# Exploring an antibody against a Thermotogae endoribonuclease

Target, an endoribonuclease from Thermotogae: MKKIHNPEGVPQPIGPYSISNIFENLIFLSGQLPVENGELIKGDIKKETELIIKNIKTILETAGSSLDCVLKTTVFLKNMDDFGDMNEIYGKYFKNNPPARSAIQVAKLPKDSDIEIELIAYKK

Starting antibody Fv, numbered sequentially along each chain: VH: EVQLVESGGGVVQPGGSLRLSCAASGFKLIDYVLSWIRQAPGKGLEWVSGIDDQDDTAYYRDSVKGRFTISRDNSRKTLYLQMNSLRAEDTAVYYCARITRSQTNGGLEIYWGQGTTVTVSS VL: DIVMTQTPLSLPVTPGEPASISCRSNQDLDTENGNTYFEWYLQKPGQSPRLLIYKVSNRDSGVPDRFSGSGAGTDFTLRISRVEAEDVGVYYCMQSHNILLTFGQGTKVDIK

Co-folded model of the target and the binder:
């Protein structure tokens, strides 16, 4: 049976989606946008990436997981020219035994964001 | 500094049209769910329409579907409600509302405008 | 479609005495993670609605502790332990599980 996991301390949904779902020991996260205090951060991909990963960390830790338990990430970029700067920050958080990853350039993201990251992790 | 100011209300005959505007200041429209909520004279609150904060998907109560259209212009910081084929039961004060769910406690936060009055009468 | 039914619709009260308002939903509002997005609002004459209670039982900041909310599933209650003259107005329940907000009909609370 799946469980909805919508922890406090991160952006909250109003629409037809959950922050995350847990099935057995697998955790599926909705795509995270770089939102701080209800406002989208744009124009600074390094700050945006770090904010997203901090939100991801909160979601995972409150679910009994951690960044080290991430199995797969998908990184959506508005502009692939941002890949290097995104990857610099991403690499600080995913350096040992890194998850599988896809990175793609997209036509448009929700809220007209520069970046979105979704992932799959497991519970410890 | 958050403000929502509605305009465009008035008196109109049944079958007529009005376009309501909601001028926003102090925040970016794209960051929030925006809604129109109305209150008929001496009656309760009624959600009319909303537009989500993800992809501008619009939602309507059944009684206004096909007659009302919600839209927003993020660059002009304005939310609109185009009301066509107006009926006497659409008579109400119409409030613009900014909606978000608190990250701290999960409570729904609604910031209300002052309202604009629509009267549909022959 | 979620329908919220308040009872009573009119509630005359005597200051200093308790008051209670019920709200019933036609659908179970509880979620598996324990978050039930159910609110109580007070609309005083000439004013916009003010949030009193969120997520069934949590008082909003600045709301007096004489207000309390309770309930689960389809049945929810707002209680005022000692009504004061300033508590007159129309009380609304609301659910906010998605963008389509649903209000109850309102309960008008007046001094006898």
């Amino acid at each position: 049976m799946k469980k909805i996991h919508n922890p406090e301390g991160v952006p909250q949904p109003i629409g037809p989606y959950s922050i995350s779902n847990i099935f057995e020991n697998l955790i599926f996260l909705s795509g995270q946008l770089p939102v701080e205090n209800g406002e989208l951060i744009k124009g600074d991909i390094k700050k945006e990436t770090e904010l997203i990963i901090k939100n991801i960390k909160t979601i995972l830790e409150t679910a009994g997981s951690s960044l080290d338990c991430v199995l797969k990430t998908t990184v959506f970029l508005k502009n692939m020219d941002d890949f290097g700067d995104m990857n610099e920050i991403y690499g600080k958080y995913f350096k040992n035994n890194p998850p599988a990853r896809s990175a793609i350039q997209v036509a448009k993201l929700p809220k007209d964001s520069d970046i979105e990251i979704e992932l799959i992790a497991y519970k410890k | 500094e958050v403000q929502l100011v509605e305009s465009g209300g008035g008196v109109v005959q049944p079958g007529g049209s009005l376009r309501l505007s909601c001028a926003a200041s102090g925040f970016k429209l794209i960051d929030y769910v925006l809604s129109w909520i109305r209150q008929a004279p001496g009656k309760g609150l009624e959600w009319v329409s909303g537009i989500d904060d993800q992809d501008d998907t619009a939602y309507y109560r059944d009684s206004v579907k096909g007659r009302f259209t919600i839209s927003r212009d993020n660059s002009r910081k304005t939310l609109y409600l185009q009301m066509n084929s107006l009926r006497a039961e659409d008579t109400a004060v119409y409030y613009c509302a900014r909606i978000t769910r608190s990250q701290t406690n999960g409570g729904l936060e609604i910031y209300w405008g002052q309202g604009t009055t629509v009267t549909v009468s022959s | 479609d979620i329908v919220m039914t308040q009872t009573p619709l009119s509630l005359p009260v005597t200051p200093g005495e308790p008051a209670s308002i019920s709200c019933r939903s036609n659908q179970d509002l509880d979620t598996e993670n324990g978050n039930t997005y159910f609110e109580w609002y007070l609309q005083k004459p000439g004013q916009s609605p003010r949030l009193l209670i969120y997520k069934v039982s949590n008082r909003d900041s600045g709301v007096p502790d004489r207000f309390s909310g309770s309930g689960a599933g389809t049945d929810f209650t707002l209680r005022i332990s000692r009504v004061e003259a300033e508590d007159v107005g129309v009380y609304y329940c609301m659910q906010s599980h998605n963008i389509l907000l649903t209000f109850g009909q309102g309960t008008k609370v007046d001094i006898k």

All structures and effects here are computed predictions, with no experimental confirmation.

## Leucine in place of VH Ile30, threonine in place of VH Ser102

Problem: VH Ile30 rests against target Lys111, and VH Ser102 grazes target Gln12. What do two conservative replacements do?

Solution: Predicted affinity is essentially unchanged, so the starting design stays. Leucine only brushes Lys111, and threonine touches Gln12 as lightly as serine does. Close relatives seem tolerated here.

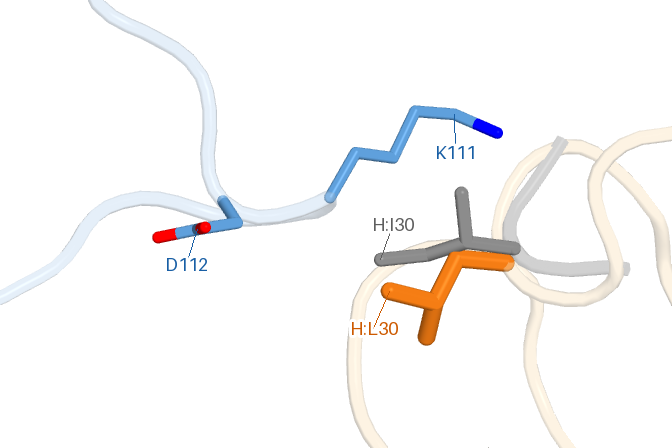
Leucine in place of VH Ile30 near target Lys111 and Asp112, with the old side chain gray, the new one orange and target residues blue. Dashes in these pictures mark polar contacts in a single prediction; only those that persist from model to model count as bonds in the text.

## Phenylalanine in place of VH Gln54, lysine in place of VH Arg101

Problem: VH Gln54 shares a backbone hydrogen bond with target Lys111. VH Arg101 lies against target Gln12 and hydrogen-bonds to the target's Pro13 backbone. How does this mutant compare?

Solution: It is predicted to bind far worse and cannot be placed reliably. Lysine keeps the charge but lacks arginine's flat, hydrogen-bonding tip, which may matter, though phenylalanine could also be responsible.

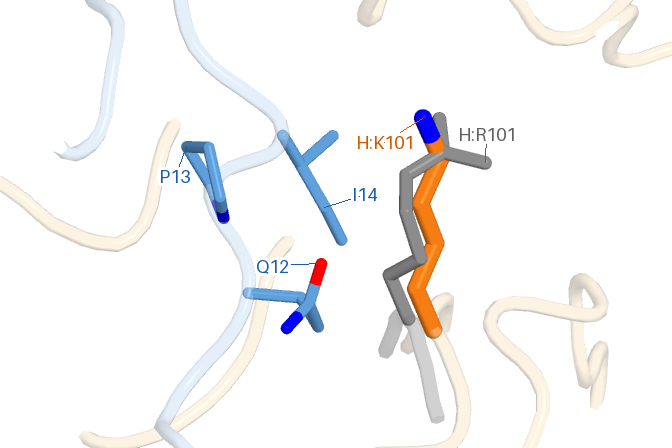
Lysine in place of VH Arg101, with target Gln12, Pro13 and Ile14.

## Alanine in place of VH Arg101, glutamate in place of VH Gln103

Problem: VH Arg101 meets target Gln12 and Pro13. VH Gln103 covers target Val10 and Pro11 and bonds backbone to backbone with target Gly9. What follows from changing both?

Solution: Predicted affinity decreases sharply, and the binding geometry becomes uncertain. Alanine removes most of a contacting side chain, while glutamate brings charge to a nonpolar patch. Either could be costly.

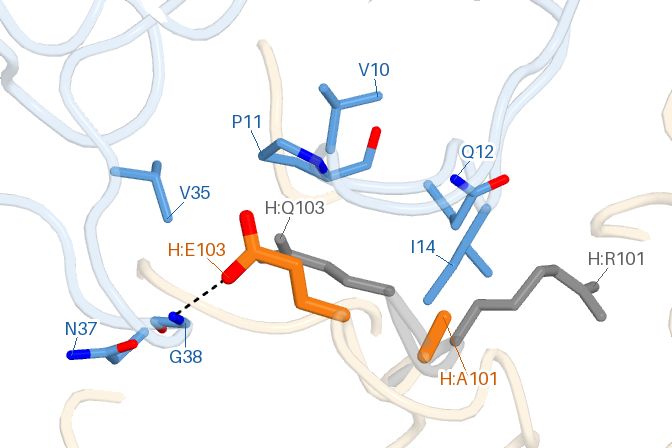
Alanine in place of VH Arg101 and glutamate in place of VH Gln103, near target Val10, Pro11, Gln12 and Ile14.

## Alanine in place of VH Tyr32, phenylalanine in place of VL Asn33

Problem: VH Tyr32 skims target Gly38 and Lys111, while VL Asn33 leans on target Ile4. What happens when one loop loses a ring and another gains one?

Solution: The mutant comes out far behind in the prediction, without a dependable docking. Tyrosine may support its own loop, or phenylalanine may crowd the target.

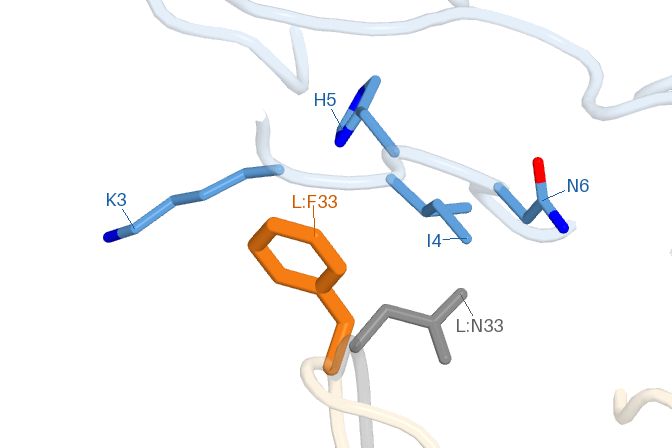
Phenylalanine in place of VL Asn33, overlaid on the earlier design's pose beside target Lys3, Ile4, His5 and Asn6.

## Glutamate in place of VH Asp53, isoleucine in place of VH Leu108

Problem: VH Asp53 forms a salt bridge with target Lys111, and VH Leu108 lightly touches target Ile14. Does shape matter when the chemistry stays similar?

Solution: The pair is expected to reduce affinity, and its position on the target is unclear. Glutamate's extra carbon may misalign the salt bridge, or isoleucine's branching may disturb CDR-H3.

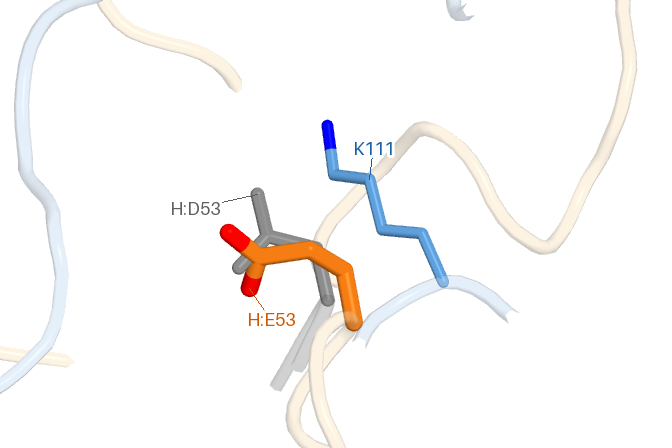
Glutamate in place of VH Asp53, beside target Lys111.

## Tryptophan in place of VH Asp53, tyrosine in place of VH Gln103

Problem: VH Asp53 pairs with target Lys111, while VH Gln103 follows target Gly9 through Pro11. How do aromatic rings fare here?

Solution: This mutant is predicted to bind much worse, with no trustworthy arrangement of the complex. Tryptophan cannot form the salt bridge, and either ring may be too bulky.

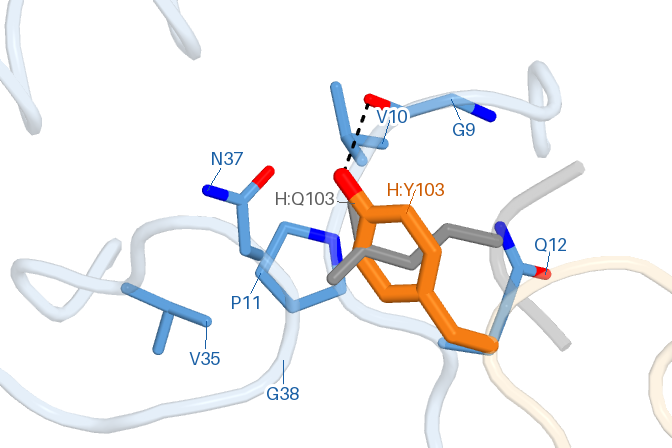
Tyrosine in place of VH Gln103, near target Gly9, Val10, Pro11 and Gln12.

## Tryptophan in place of VH Gln103, aspartate in place of VL Asn33

Problem: VH Gln103 contacts target Gly9 through Pro11, and VL Asn33 meets target Ile4. What do added bulk and negative charge bring?

Solution: Predicted affinity decreases, and the docking is again unresolved. The target loop may prefer slender glutamine, and aspartate may be poorly suited to a hydrophobic neighbor.

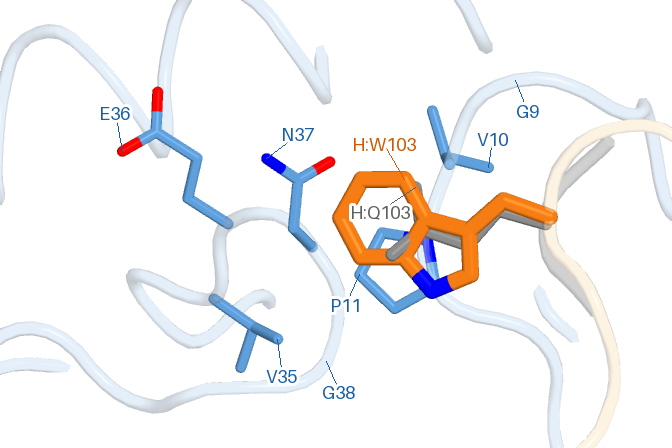
Tryptophan in place of VH Gln103, near target Gly9, Val10 and Pro11.

## Alanine in place of VH Ile30, proline in place of VH Val33

Problem: In CDR-H1, VH Ile30 sits against target Lys111 and VH Val33 against target Ile14. How does the loop respond to these replacements?

Solution: They are expected to reduce affinity greatly, leaving no convincing complex. Alanine offers less surface than isoleucine or the tolerated leucine, and proline may distort the backbone.

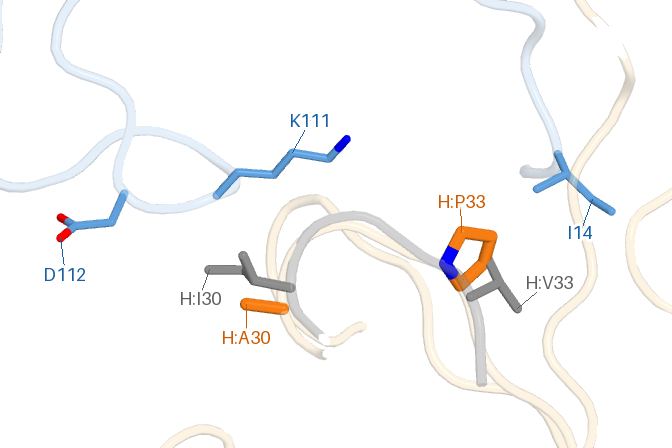
Alanine in place of VH Ile30 and proline in place of VH Val33, with target Ile14, Lys111 and Asp112.

## Glutamine in place of VH Thr100, glycine in place of VL Asn98

Problem: VH Thr100 and VL Asn98 each make only glancing contact with target Ile14. What comes of lengthening one side chain and removing the other?

Solution: The mutant comes out ahead in the prediction and becomes the best design so far. VH Gln100 hydrogen-bonds to the target's Gly38 backbone, while VL Gly98 brushes target Ile14 and Gly15. Elsewhere, VH Gln54 gains a hydrogen bond to target Tyr17, and a backbone bond to target Lys111 shifts from VH Asp31 to VH Ile30. Glutamine's reach plausibly helps, though glycine may also let the surfaces settle together.

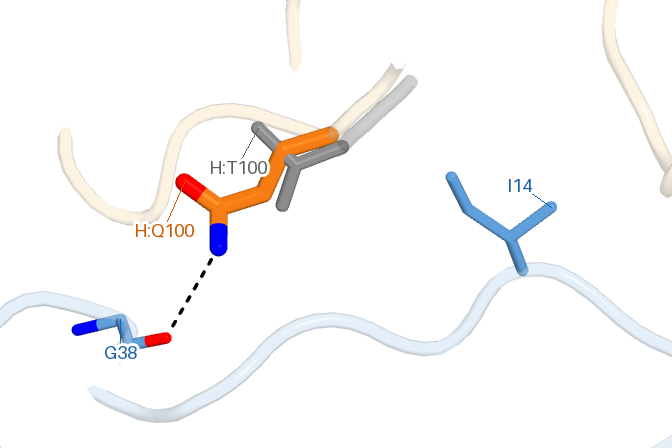
Glutamine in place of VH Thr100, with target Ile14 and Gly38.

## Methionine in place of VH Leu108, asparagine in place of VL Tyr37

Problem: VH Leu108 grazes target Ile14, and VL Tyr37 skims target Asn6 and Gln12. How much do such light contacts matter?

Solution: This mutant is predicted to bind worse than the best design so far. Neither new residue holds a steady contact. VH Gln100 loses its bond to target Gly38, VH Arg101 loses packing against target Ile14, and the Lys111 backbone bond reverts to VH Asp31. The original residues may help position CDR-H3.

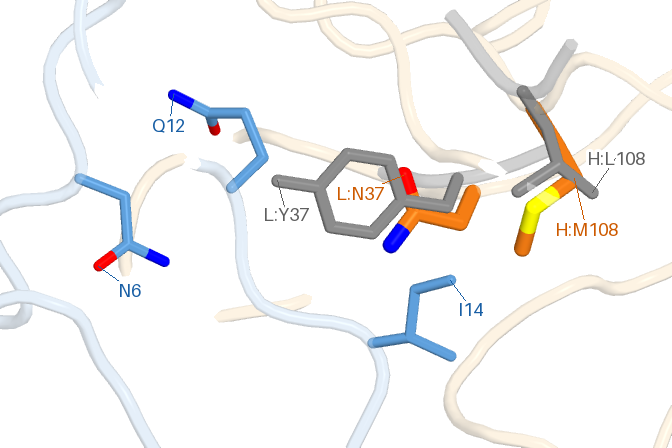
Methionine in place of VH Leu108 and asparagine in place of VL Tyr37, with target Asn6, Gln12 and Ile14.

## Leucine in place of VH Ile30, proline in place of VH Leu108

Problem: VH Ile30 now both rests on target Lys111 and bonds to it through the backbone. VH Leu108 brushes target Ile14. Where does this combination land?

Solution: It comes out far behind in the prediction, with no reliable placement. Leucine at position 30 was tolerated in the starting design, so proline is the likelier cause, perhaps by bending CDR-H3.

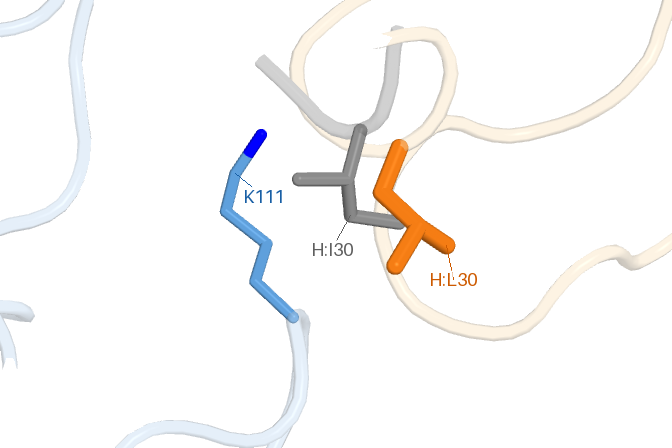
Leucine in place of VH Ile30, beside target Lys111.

## Histidine in place of VH Tyr32, lysine in place of VH Arg101

Problem: VH Tyr32 now skims target Glu39, and VH Arg101 lies across target Gln12 and Ile14. What happens with a different ring and a different positive charge?

Solution: Predicted affinity decreases steeply. Histidine grazes target Gly38 and Lys111, while lysine retains packing only against Ile14. The hydrogen bonds to target Tyr17 and Gly38 disappear, and the Lys111 backbone bond returns to VH Asp31. Arginine's broad tip may be needed, though histidine could share the blame.

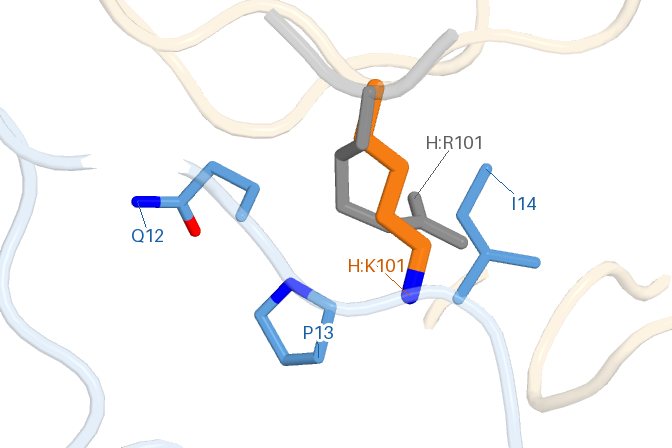
Lysine in place of VH Arg101, near target Gln12, Pro13 and Ile14.

## Phenylalanine in place of VH Lys28, serine in place of VL Asn35

Problem: VH Lys28 just reaches target Leu40, and VL Asn35 just reaches target Asn6. What do replacements at the rim do?

Solution: They are expected to reduce affinity. Neither new side chain touches the target consistently, but losing such faint contacts does little to explain the result.

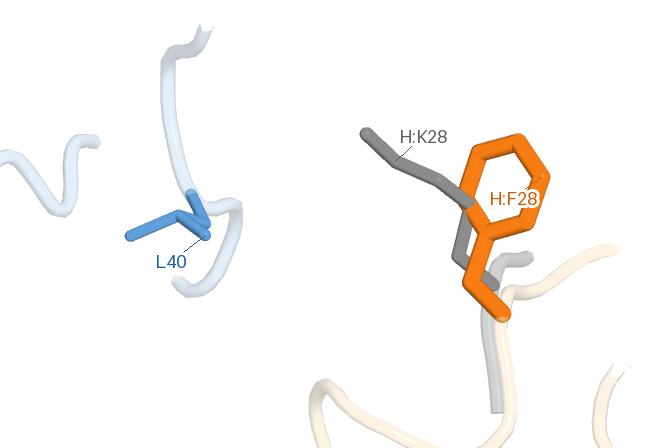
Phenylalanine in place of VH Lys28, with target Leu40.

## Arginine in place of both VH Gly106 and VH Gly107

Problem: Neither CDR-H3 glycine makes lasting contact with the target. What is the effect of two long, positive side chains?

Solution: The pair is expected to enhance affinity and joins the best design so far. VH Arg106 forms a salt bridge with target Glu8, lies against Glu8 and Gln12, and hydrogen-bonds to Gln12 and the target's Asn6 backbone. VH Arg107 finds no steady partner. Arg106 probably contributes more by matching this acidic, polar patch, but neither replacement is tested alone.

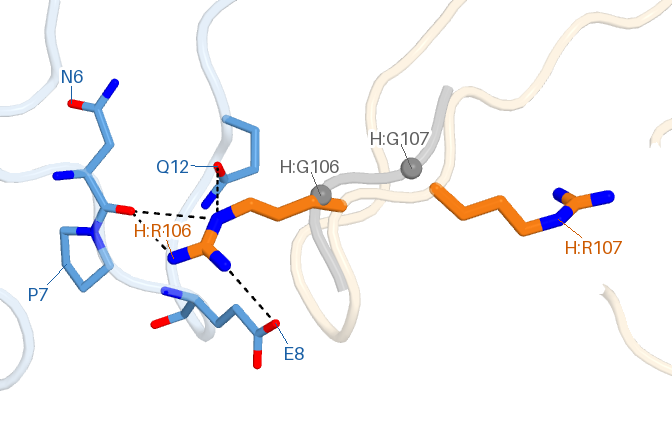
Arginine in place of VH Gly106 and VH Gly107, with target Asn6, Pro7, Glu8 and Gln12.

## Glycine in place of VH Asp56, leucine in place of VL Lys55

Problem: VH Asp56 has no consistent target contact. VL Lys55, initially salt-bridged to target Glu8, now only grazes it. What does removing both charges do?

Solution: Predicted affinity increases, and both replacements are carried forward. Neither new residue steadily touches the target. VL Asn33 gains packing against target Lys3, while VH Arg106 loses its hydrogen bond to target Gln12. The contacts give no clear explanation, though lysine may be redundant once Arg106 pairs with Glu8.

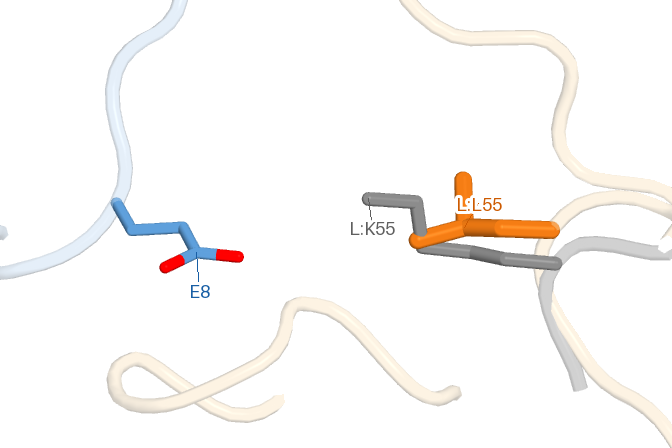
Leucine in place of VL Lys55, with target Glu8.

## Tyrosine in place of VH Arg101, isoleucine in place of VH Gln103

Problem: VH Arg101 covers target Gln12 and Ile14, and VH Gln103 follows target Gly9 through Pro11. How do more hydrophobic side chains compare?

Solution: The mutant is predicted to bind far worse and has no dependable docking. This loop seems to favor the long, flexible, polar originals, although their separate contributions remain unknown.

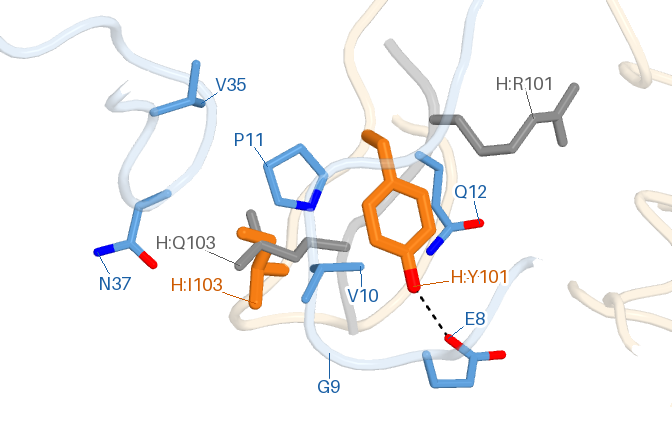
Tyrosine in place of VH Arg101 and isoleucine in place of VH Gln103, near target Gly9, Val10, Pro11 and Gln12.

## What this target wants

The best design overall carries VH Gly56, Gln100, Arg106 and Arg107 with VL Leu55 and Gly98. It is predicted to bind far better than the starting design, with a confidently modelled interface.

Final design: VH: EVQLVESGGGVVQPGGSLRLSCAASGFKLIDYVLSWIRQAPGKGLEWVSGIDDQDGTAYYRDSVKGRFTISRDNSRKTLYLQMNSLRAEDTAVYYCARIQRSQTNRRLEIYWGQGTTVTVSS VL: DIVMTQTPLSLPVTPGEPASISCRSNQDLDTENGNTYFEWYLQKPGQSPRLLIYLVSNRDSGVPDRFSGSGAGTDFTLRISRVEAEDVGVYYCMQSHGILLTFGQGTKVDIK

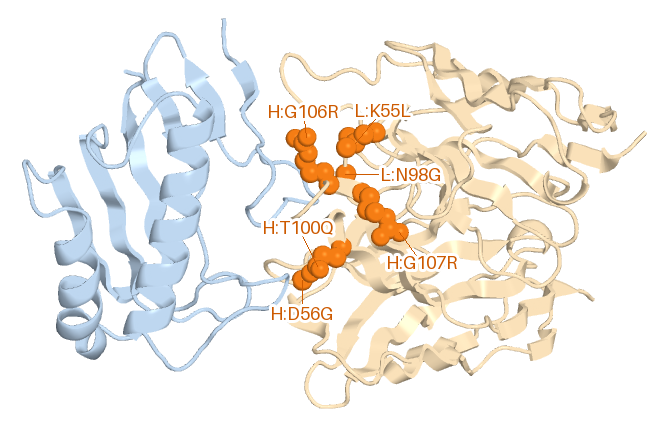
The final complex, with the target pale blue, the antibody pale orange and side chains that differ from the start as orange spheres.

The predictions favor long, polar CDR-H3 side chains: VH Gln103 along target Gly9 through Pro11, VH Arg101 across target Gln12 and Ile14, VH Gln100 reaching target Gly38, and a positive VH Arg106 at target Glu8.

Around target Lys111, they favor a short acid at VH position 53, isoleucine or a similar residue at VH position 30, and VH Gln54, which also bonds to target Tyr17. Hydrophobic VH Val33 and VL Ile99 cover target Ile14, while VH Asp31 bonds to the target's Leu40 backbone.

Because replacements come in pairs, individual blame is uncertain. Still, the predictions argue against replacing VH Asp53, Arg101, Gln103 or Leu108, even with close relatives, and against proline at VH position 33 or 108. They favor keeping the established contacts and exploring positions that touch the target lightly or not at all, while remembering that some of those may hold the loops in shape.